Designing an antibody against a bacterial four helix bundle protein

How can an antibody hold a surface that is greasy in one place and charged in the next? This site on a bacterial four helix bundle protein combines hydrophobic helix faces with polar, arginine-bearing loops. Nonpolar groups need cover from water, while polar groups that lose their water need new partners.

The structures here are computed, and each verdict rests on a prediction of interface quality, not on a measured affinity.

Target sequence: MLKSGTAIGALIREAQQAESRADFIHKLSIALKEANETEYWIDLLYQSQLIEKKGYESIKPDIVELLKLLTSIIKSTKNRRDNG

Starting antibody Fv: VH: EVQLQQSGPELVQPGASVKISCKTSGYSFLSNLLHWVKQSHGKSLEWIGGIIPGLGLISYKQSFKDKATLTVDKSSSTAYMELNSLTSEDSAVYYCATEFGDYWGQGTLVTVSA VL: DILLTQSPAILSVSPGERVSFSCRASQSVDDDLHWFQQRINGSPRLLIEYATKLASGIPSRFSGSGSGTDFTLTINSVESEDIADYYCQQGDYYPPTFGSGTKLEIK

Co-folded model of the target and the binder:
């Protein structure tokens, strides 16, 4: 959980330094993959009673919002190129 | 309909700072890259930097890293660019624009008096 | 940074003539090349995106062609409202860069 959250932030920061549009999308796609894995792990930890309900409810909405943002950005860029 | 409304013209003294606003509506402010562009009188356009508000993702052209600061107010869907330590070389029209350039603000004229 | 070289600097034509604008990139930008119109005292206006795709609301007399390093914007039959500066812009590499522009004058 903490390791995956740190990795997502680092990947977004790496995207700030992208040299091309393709590099930018690639780095954000990796961040999206990490965000999906983070959601999986926090759900598993909660279901396994390794984190409390209050902790889960504090983190889950933030990761869901991040997933939505990353998905939207990546999809928008790909759709614009293909269809305009 | 997408709209980008910029703040009005600025007349400032050398060494001062100026903060230009770009109020947006009609599109997803948080998930789209917003660009800032400089156009000196009679010259071409120069990209300054961009910001994706929802991610806090900011990118600058190297030459503007120490000149410009990009911020946003998410609640009002407004982007800001602050230019510091102004010189006559900073006199220009400054634009905000959506990621793909299909919508532009009306421009903000900044004049730095000699 | 990718240098975009536009030629000529000025085009002077009569209404109804066909005109072409040239943009050459210092290295390949694939099809990530876009064309903008800027009328006097106006904001830039997107005409063509991704080399050939006509932007929304742009008259069909505008068209774009090319890929890689050599790109062309064409106005099939020039109208008086087309008096403007025209810029190409690449978005393939950061920072995005613009060409120096071509001014269109109507006789």
């Amino acid at each position: 959980m903490l390791k995956s959250g740190t990795a997502i932030g680092a990947l977004i920061r790496e995207a700030q330094q992208a040299e091309s549009r393709a590099d930018f999308i690639h780095k954000l796609s990796i961040a999206l993959k990490e965000a999906n894995e983070t959601e999986y792990w926090i759900d598993l930890l909660y279901q396994s009673q390794l984190i409390e309900k209050k902790g889960y409810e504090s983190i889950k909405p933030d990761i869901v919002e991040l997933l939505k943002l990353l998905t939207s950005i990546i999809k928008s860029t790909k759709n614009r190129r293909d269809n305009g | 309909e997408v709209q980008l409304q910029q703040s009005g013209p600025e007349l400032v003294q050398p060494g001062a700072s100026v903060k230009i606003s770009c109020k947006t509506s009609g599109y997803s402010f948080l998930s789209n890259l917003l660009h800032w562009v400089k156009q000196s009188h009679g010259k071409s356009l120069e990209w300054i930097g961009g910001i994706i508000p929802g991610l806090g993702l900011i990118s600058y052209k190297q030459s503007f890293k120490d000149k410009a600061t990009l911020t946003v107010d998410k609640s009002s869907s407004t982007a800001y660019m602050e230019l510091n330590s102004l010189t006559s070389e900073d006199s220009a029209v400054y634009y905000c624009a959506t990621e793909f350039g299909d919508y532009w603000g009306q421009g903000t004229l900044v004049t730095v008096s000699a | 940074d990718i240098l975009l070289t536009q030629s000529p600097a000025i085009l002077s034509v009569s209404p109804g003539e066909r005109v072409s604008f040239s943009c050459r990139a210092s290295q390949s930008v694939d099809d990530d090349l876009h064309w903008f119109q800027q009328r006097i005292n106006g904001s830039p206006r997107l005409l063509i995106e991704y080399a050939t795709k006509l932007a929304s609301g742009i008259p069909s007399r505008f068209s774009g062609s090319g890929s890689g390093t050599d790109f062309t914007l064409t106005i099939n039959s020039v109208e008086s409202e087309d008096i403007a500066d025209y810029y190409c812009q690449q978005g393939d590499y950061y920072p995005p860069t613009f060409g120096s522009g071509t001014k269109l004058e109507i006789k």

Numbering runs sequentially along each chain. Antibody residues are marked VH or VL, and unmarked residues belong to the target. Each step mutates the template, the best design so far, and is compared with it.

VH G56, in CDR-H2, only grazes Q16. What does VH G56A do? The modelled interface is about as good as before, and the template stays. Alanine also just brushes Q16, so its methyl group apparently finds little to do.

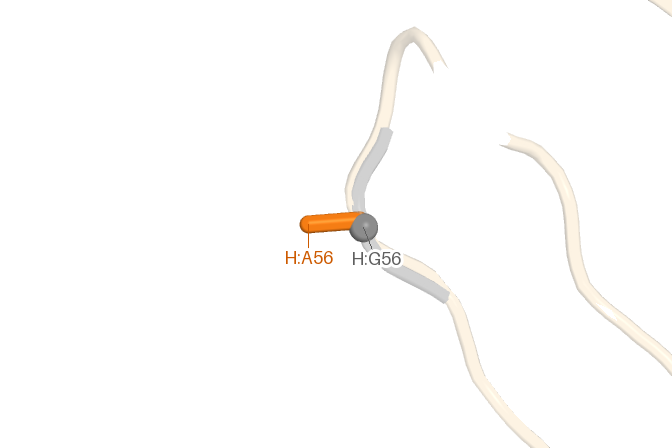
VH G56A, with no target residue near enough to draw; close-ups show old side chains in gray, new ones in orange and target residues in blue. The close-ups each come from a single predicted structure, whose polar contacts are dashed; the description keeps to bonds found in a majority of the models.

VL D92, in CDR-L3, makes a backbone-to-backbone hydrogen bond with R21. How does VL D92A fare? It outperforms the template in silico and is carried forward. The bond survives, since it needs no side chain. VL Y93 now packs on S20, while VL D32 loses its salt bridge to R81 and VL Y94 its packing on F24. Shedding an unpaired charge may let the loop settle better, though this mixed exchange does not clearly explain the gain.

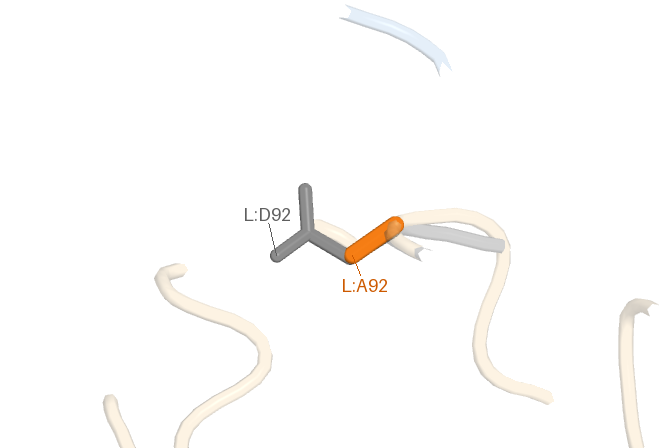
VL D92A, with no target residue close enough to be drawn.

VL Y94, also in CDR-L3, lies against A18, E19 and S20, and its backbone bonds to that of E19. What follows from VL Y94E? Predicted affinity decreases sharply, and the mutation is dropped. The complex cannot be modelled with confidence, so there are no new contacts to interpret. Losing the ring and placing a negative charge near E19 are both plausible costs.

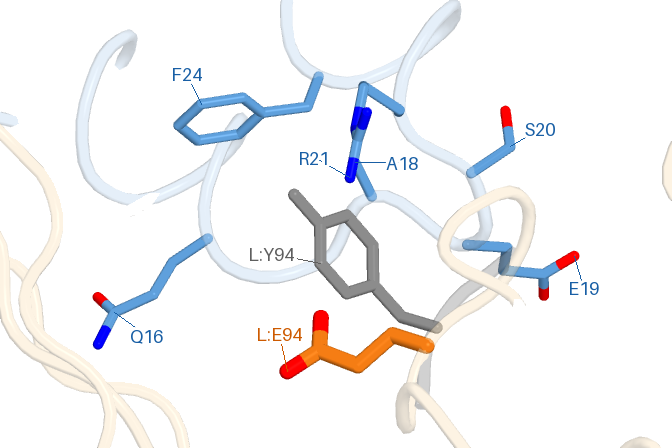
VL Y94E with target residues Q16, A18 to R21 and F24.

Can the uncharged leucine of VL Y94L take over the tyrosine's contacts with A18, E19 and S20? The modelled interface deteriorates greatly, so tyrosine stays. Leucine keeps the backbone bond and packs on E19, but loses A18 and S20. Hydrophobicity alone seems a poor substitute for a broad, flat ring.

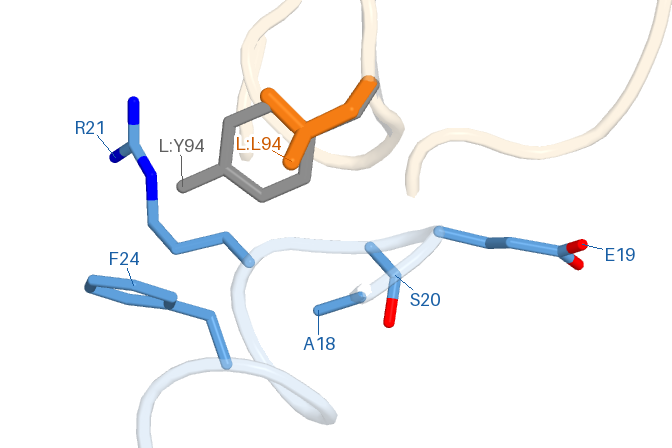
VL Y94L with target residues A18 to R21 and F24.

In CDR-H3, VH E99 lightly touches S76 and T77, and VH F100 packs on T77 and R80. What is the effect of VH E99N/F100Y? The pair underperforms by a wide margin in silico and is discarded. The asparagine only skims S76 and R80, and the tyrosine packs on R21 instead of T77 and R80. The shifted ring or the lost negative charge near target arginines could be responsible, but the two cannot be separated.

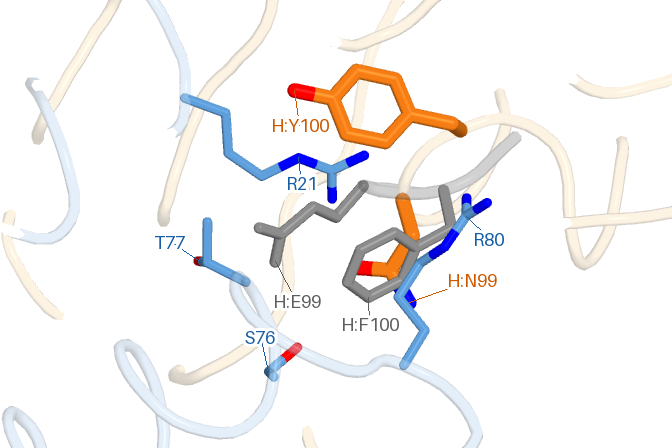
VH E99N/F100Y with target residues R21, S76, T77 and R80.

VH S31, in CDR-H1, makes glancing contact with L69, S72 and I73. How does the longer side chain of VH S31M do? It is expected to hurt and is not kept. Methionine does pack on L69, but that may not repay the cost of fitting a bulky, flexible chain where a small polar one sat.

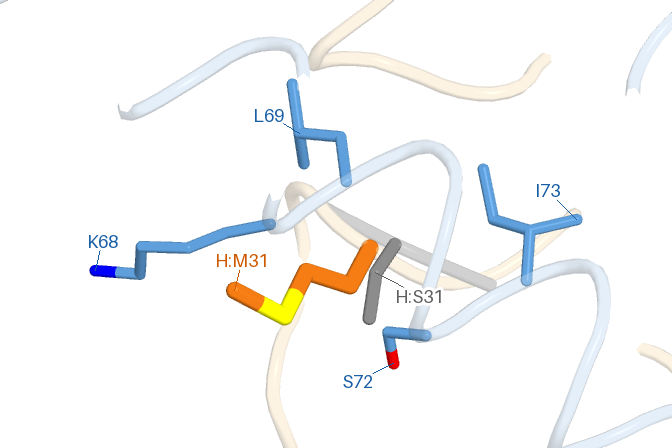
VH S31M with target residues K68, L69, S72 and I73.

VH L57, in CDR-H2, rests on Q16 and F24. What happens with VH L57N? Predicted affinity decreases, and leucine remains. Asparagine still packs on Q16 and hydrogen bonds to the backbone of I12, but leaves F24. Elsewhere, VH E99 gains a bond to T77 and VL G91 loses its bond to R21. The new polar contacts probably fail to replace nonpolar cover on F24.

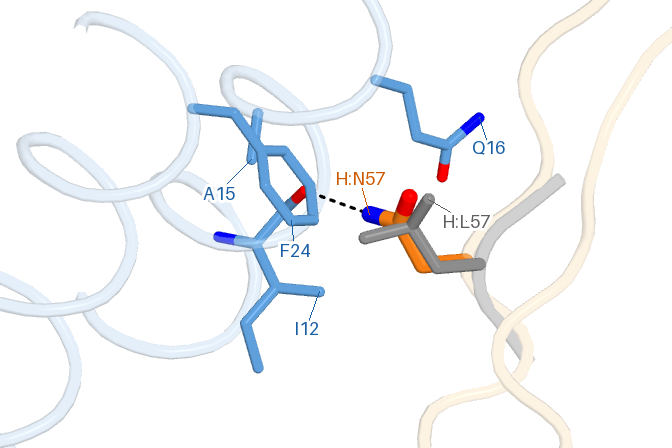
VH L57N with target residues I12, A15, Q16 and F24.

VH F100 packs on T77 and R80, and VL Y93 on S20. What comes of VH F100R/VL Y93N? The design falls far below the template in silico and is set aside. No reliable binding arrangement emerges. An arginine beside R80 could be repelled, but the removal of either aromatic ring may also matter.

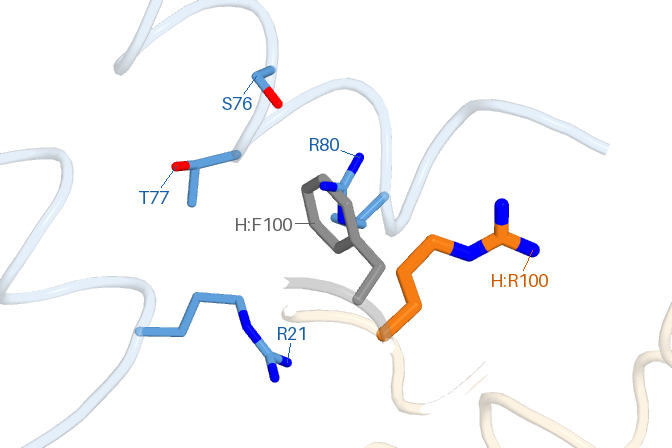
VH F100R with target residues R21, S76, T77 and R80.

VH L30, in CDR-H1, is in faint contact with E65 and L69, while VL G91, in CDR-L3, hydrogen bonds to R21 through its backbone. How does VH L30V/VL G91D compare? The modelled interface deteriorates, leaving the template in place. Valine packs on L69 and the aspartate forms a salt bridge with R21. VL Y94 also gains packing on R21, but VL D32 switches its salt bridge from R21 to R81. The new acid may merely displace an existing partner, though neither mutation is tested alone.

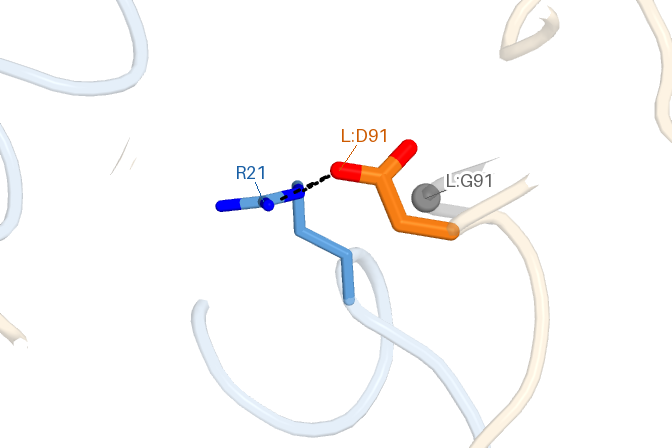
VL G91D with target residue R21.

VH L33, in CDR-H1, has no lasting contact with the target. What does VH L33W bring? Predicted affinity increases, and this design becomes the template. Tryptophan packs on F24, so its large ring probably fills space that leucine could not reach and buries more of the hydrophobic patch.

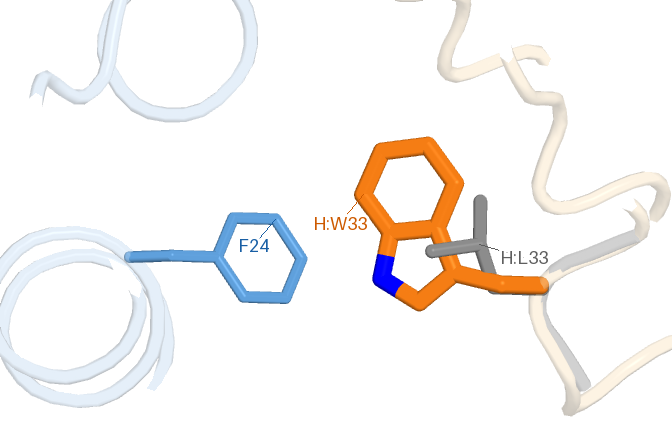
VH L33W with target residue F24.

VH N32, in CDR-H1, brushes S76, and VL G91 has its backbone bond to R21. What is the result of VH N32G/VL G91D? The combination is expected to hurt and is left behind. The new glycine makes no persistent contact, while the aspartate again pairs with R21 and VL Y94 packs on that arginine. VH S31 loses a hydrogen bond to S72, and VH I52 comes off F24. Glycine may loosen CDR-H1, but VL G91D is also suspect, having now appeared in two designs that underperform in silico.

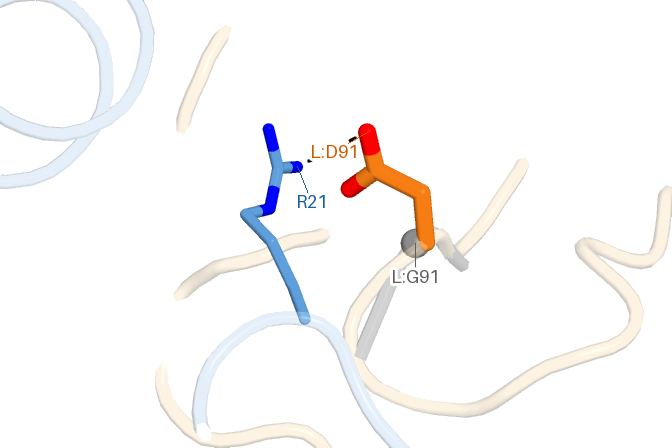
VL G91D beside target residue R21.

VL Y50, in CDR-L2, packs on R80 and R81. What changes with VL Y50I? Predicted affinity is essentially level, and the template is unchanged. Isoleucine packs on the same arginines, suggesting that a ring is optional here. VH F100 gains a backbone hydrogen bond to R80 as VH D102 loses its salt bridge to it, perhaps an even trade.

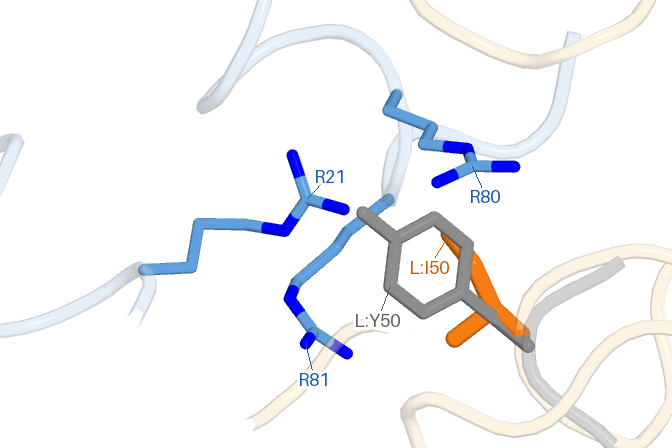
VL Y50I with target residues R21, R80 and R81.

VL K53, in CDR-L2, hydrogen bonds to the backbones of R80 and N83 and touches G84. How does VL K53N perform? It roughly ties with the template in silico and is not adopted. Asparagine keeps only the G84 contact. Bonds to a probably mobile, water-exposed chain end may be worth little.

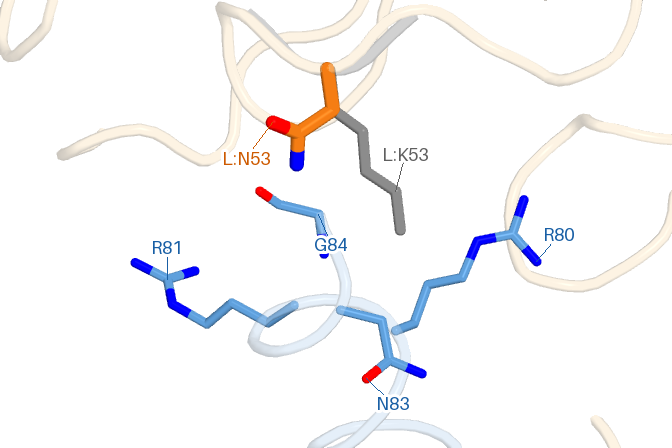
VL K53N with target residues R80, R81, N83 and G84.

VH L30 grazes L69, and VL Y94 covers A18, E19 and S20. Where does VH L30T/VL Y94L land? Predicted affinity decreases steeply, and neither mutation is kept. Threonine likewise grazes L69. Leucine holds A18, E19 and the backbone bond but misses S20, and VH S31 loses its bond to S72. Since VL Y94L alone was very costly on an earlier template, it is the likelier cause.

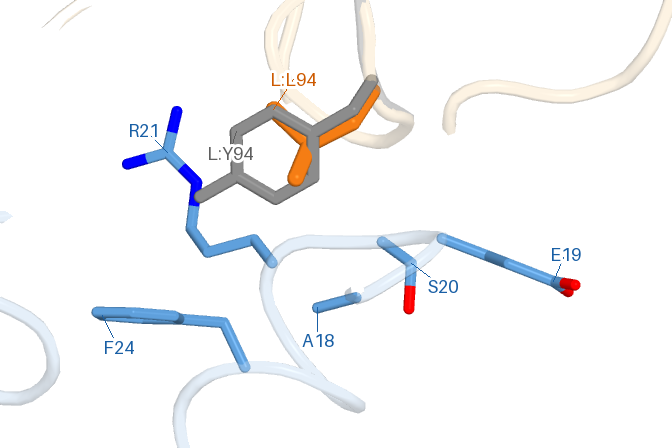
VL Y94L beside target residues A18 to R21 and F24.

VH F100 packs on R80, and VL Y50 on R80 and R81. What does VH F100H/VL Y50I do? The modelled interface improves, and both mutations enter the template. Histidine stays on R80 and adds a hydrogen bond to the backbone of S76, while isoleucine packs on N79 and R81. VH W33 gains a hydrogen bond to T77, and VH S31 trades its bond to S72 for packing there and a backbone bond to S76. VL Y50I alone made little difference, which points to histidine, a ring that can both pack and hydrogen bond, although it may need the isoleucine alongside it.

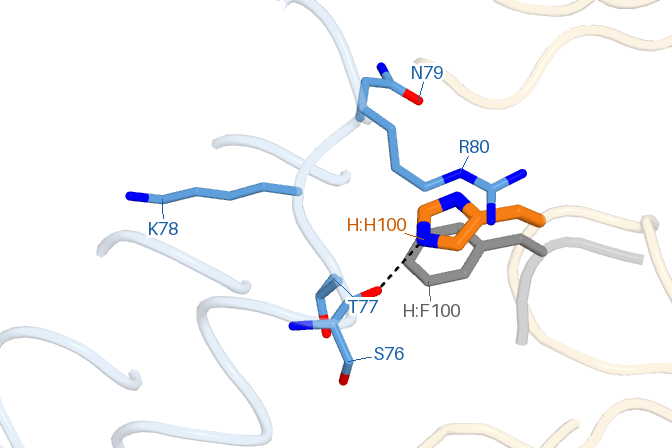
VH F100H with target residues S76 to R80.

VL Y94 now spans A18, E19, S20 and R21. How does the neutral, polar side chain of VL Y94Q fare? It is expected to hurt badly and is rejected. Glutamine retains only the packing and backbone bond at E19. Across the interface, VH S31 reverts to bonding with S72 and VH W33 loses its bond to T77, despite new bonds from VH E99 to S76 and the VH H100 backbone to R80. The ring may therefore help position the whole antibody.

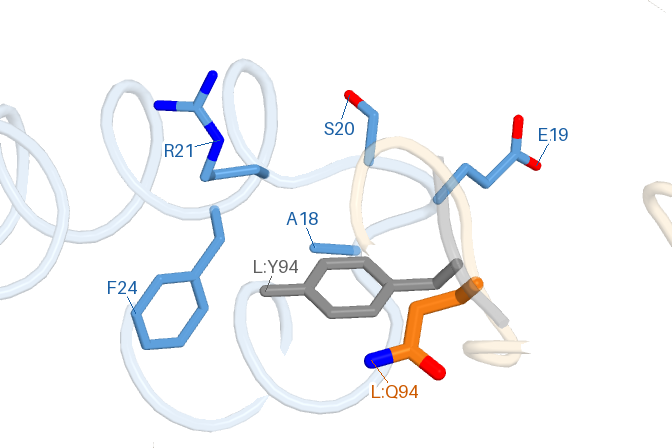
VL Y94Q with target residues A18 to R21 and F24.

VL D32, in CDR-L1, forms a salt bridge with R21 and a hydrogen bond with N79. What follows from VL D32Y? The modelled interface deteriorates severely, so aspartate stays. Tyrosine packs on both residues but replaces neither polar bond. VH W33 also loses T77 and VH L55 loses L69, while VH N32 gains a bond to S76. A compact acid appears to suit R21 much better than a bulky neutral ring.

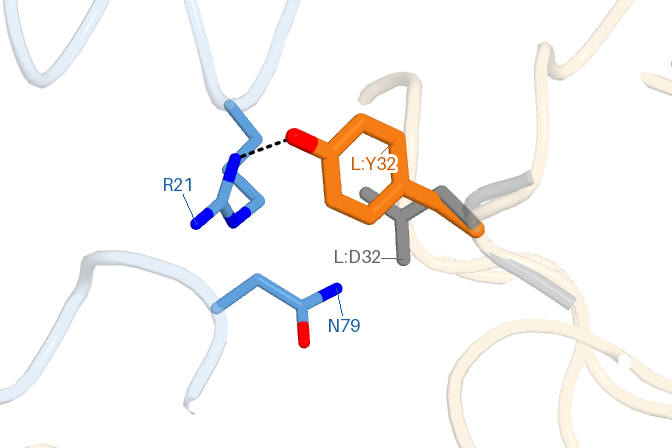
VL D32Y with target residues R21 and N79.

With VL Y94 still covering A18 through R21, what does the small hydroxyl-bearing side chain of VL Y94T achieve? It underperforms heavily in silico, and the template stands. Threonine hydrogen bonds to the backbone of A18 and keeps the E19 contacts, but no longer packs on A18, S20 or R21. The VH contacts rearrange as they did with glutamine. An extra hydrogen bond apparently cannot make up for the ring's coverage.

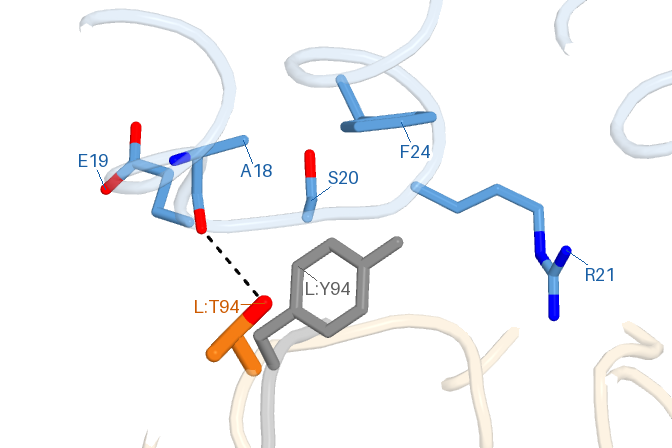
VL Y94T with target residues A18 to R21 and F24.

The best design carries VH L33W/F100H and VL Y50I/D92A. Its interface is modelled with confidence, and it far outperforms the starting antibody in silico.

Final antibody Fv: VH: EVQLQQSGPELVQPGASVKISCKTSGYSFLSNWLHWVKQSHGKSLEWIGGIIPGLGLISYKQSFKDKATLTVDKSSSTAYMELNSLTSEDSAVYYCATEHGDYWGQGTLVTVSA VL: DILLTQSPAILSVSPGERVSFSCRASQSVDDDLHWFQQRINGSPRLLIEIATKLASGIPSRFSGSGSGTDFTLTINSVESEDIADYYCQQGAYYPPTFGSGTKLEIK

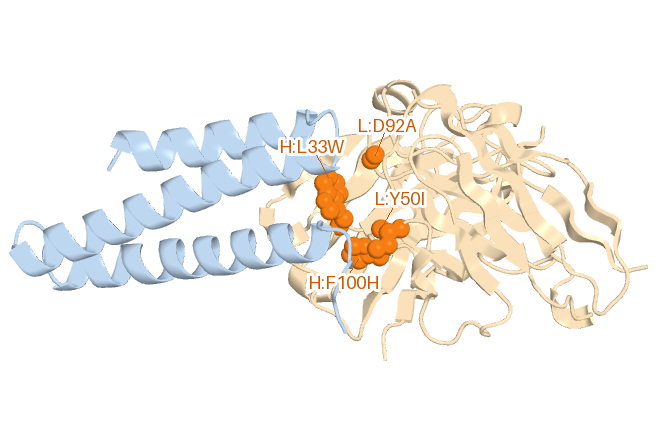
The final complex, with the target in pale blue, the antibody in pale orange and the side chains that differ from the start as orange spheres.

What, then, does this target want? On the helices, the predictions favor hydrophobic cover: tryptophan at VH 33 and leucine at VH 57 against F24, with the unmutated VH I52 and VH L55 covering the patch around I73. Along A18 to R21 they strongly favor tyrosine at VL 94, though no other aromatic residue was tried. Around the arginines they favor the existing acids, above all VL D32 at R21; the final model also pairs VH E99 with R21, VH D102 and VL E49 with R80, and VL D31 with R81. Histidine at VH 100, together with isoleucine at VL 50, suits the stretch from S76 to R81, and alanine is preferred to aspartate at VL 92. VH 56 and VL 53 tolerate the changes tried.

The predictions argue against removing the VL 94 ring, exchanging VL D32 for a bulky neutral residue, putting methionine at VH 31 or making VH 57 polar. With less certainty, because these mutations were only tested in pairs, they also discourage an added acid at VL 91, arginine at VH 100 and VH E99N/F100Y. They favor a new contact mainly when it leaves the existing packing and charge pairing intact.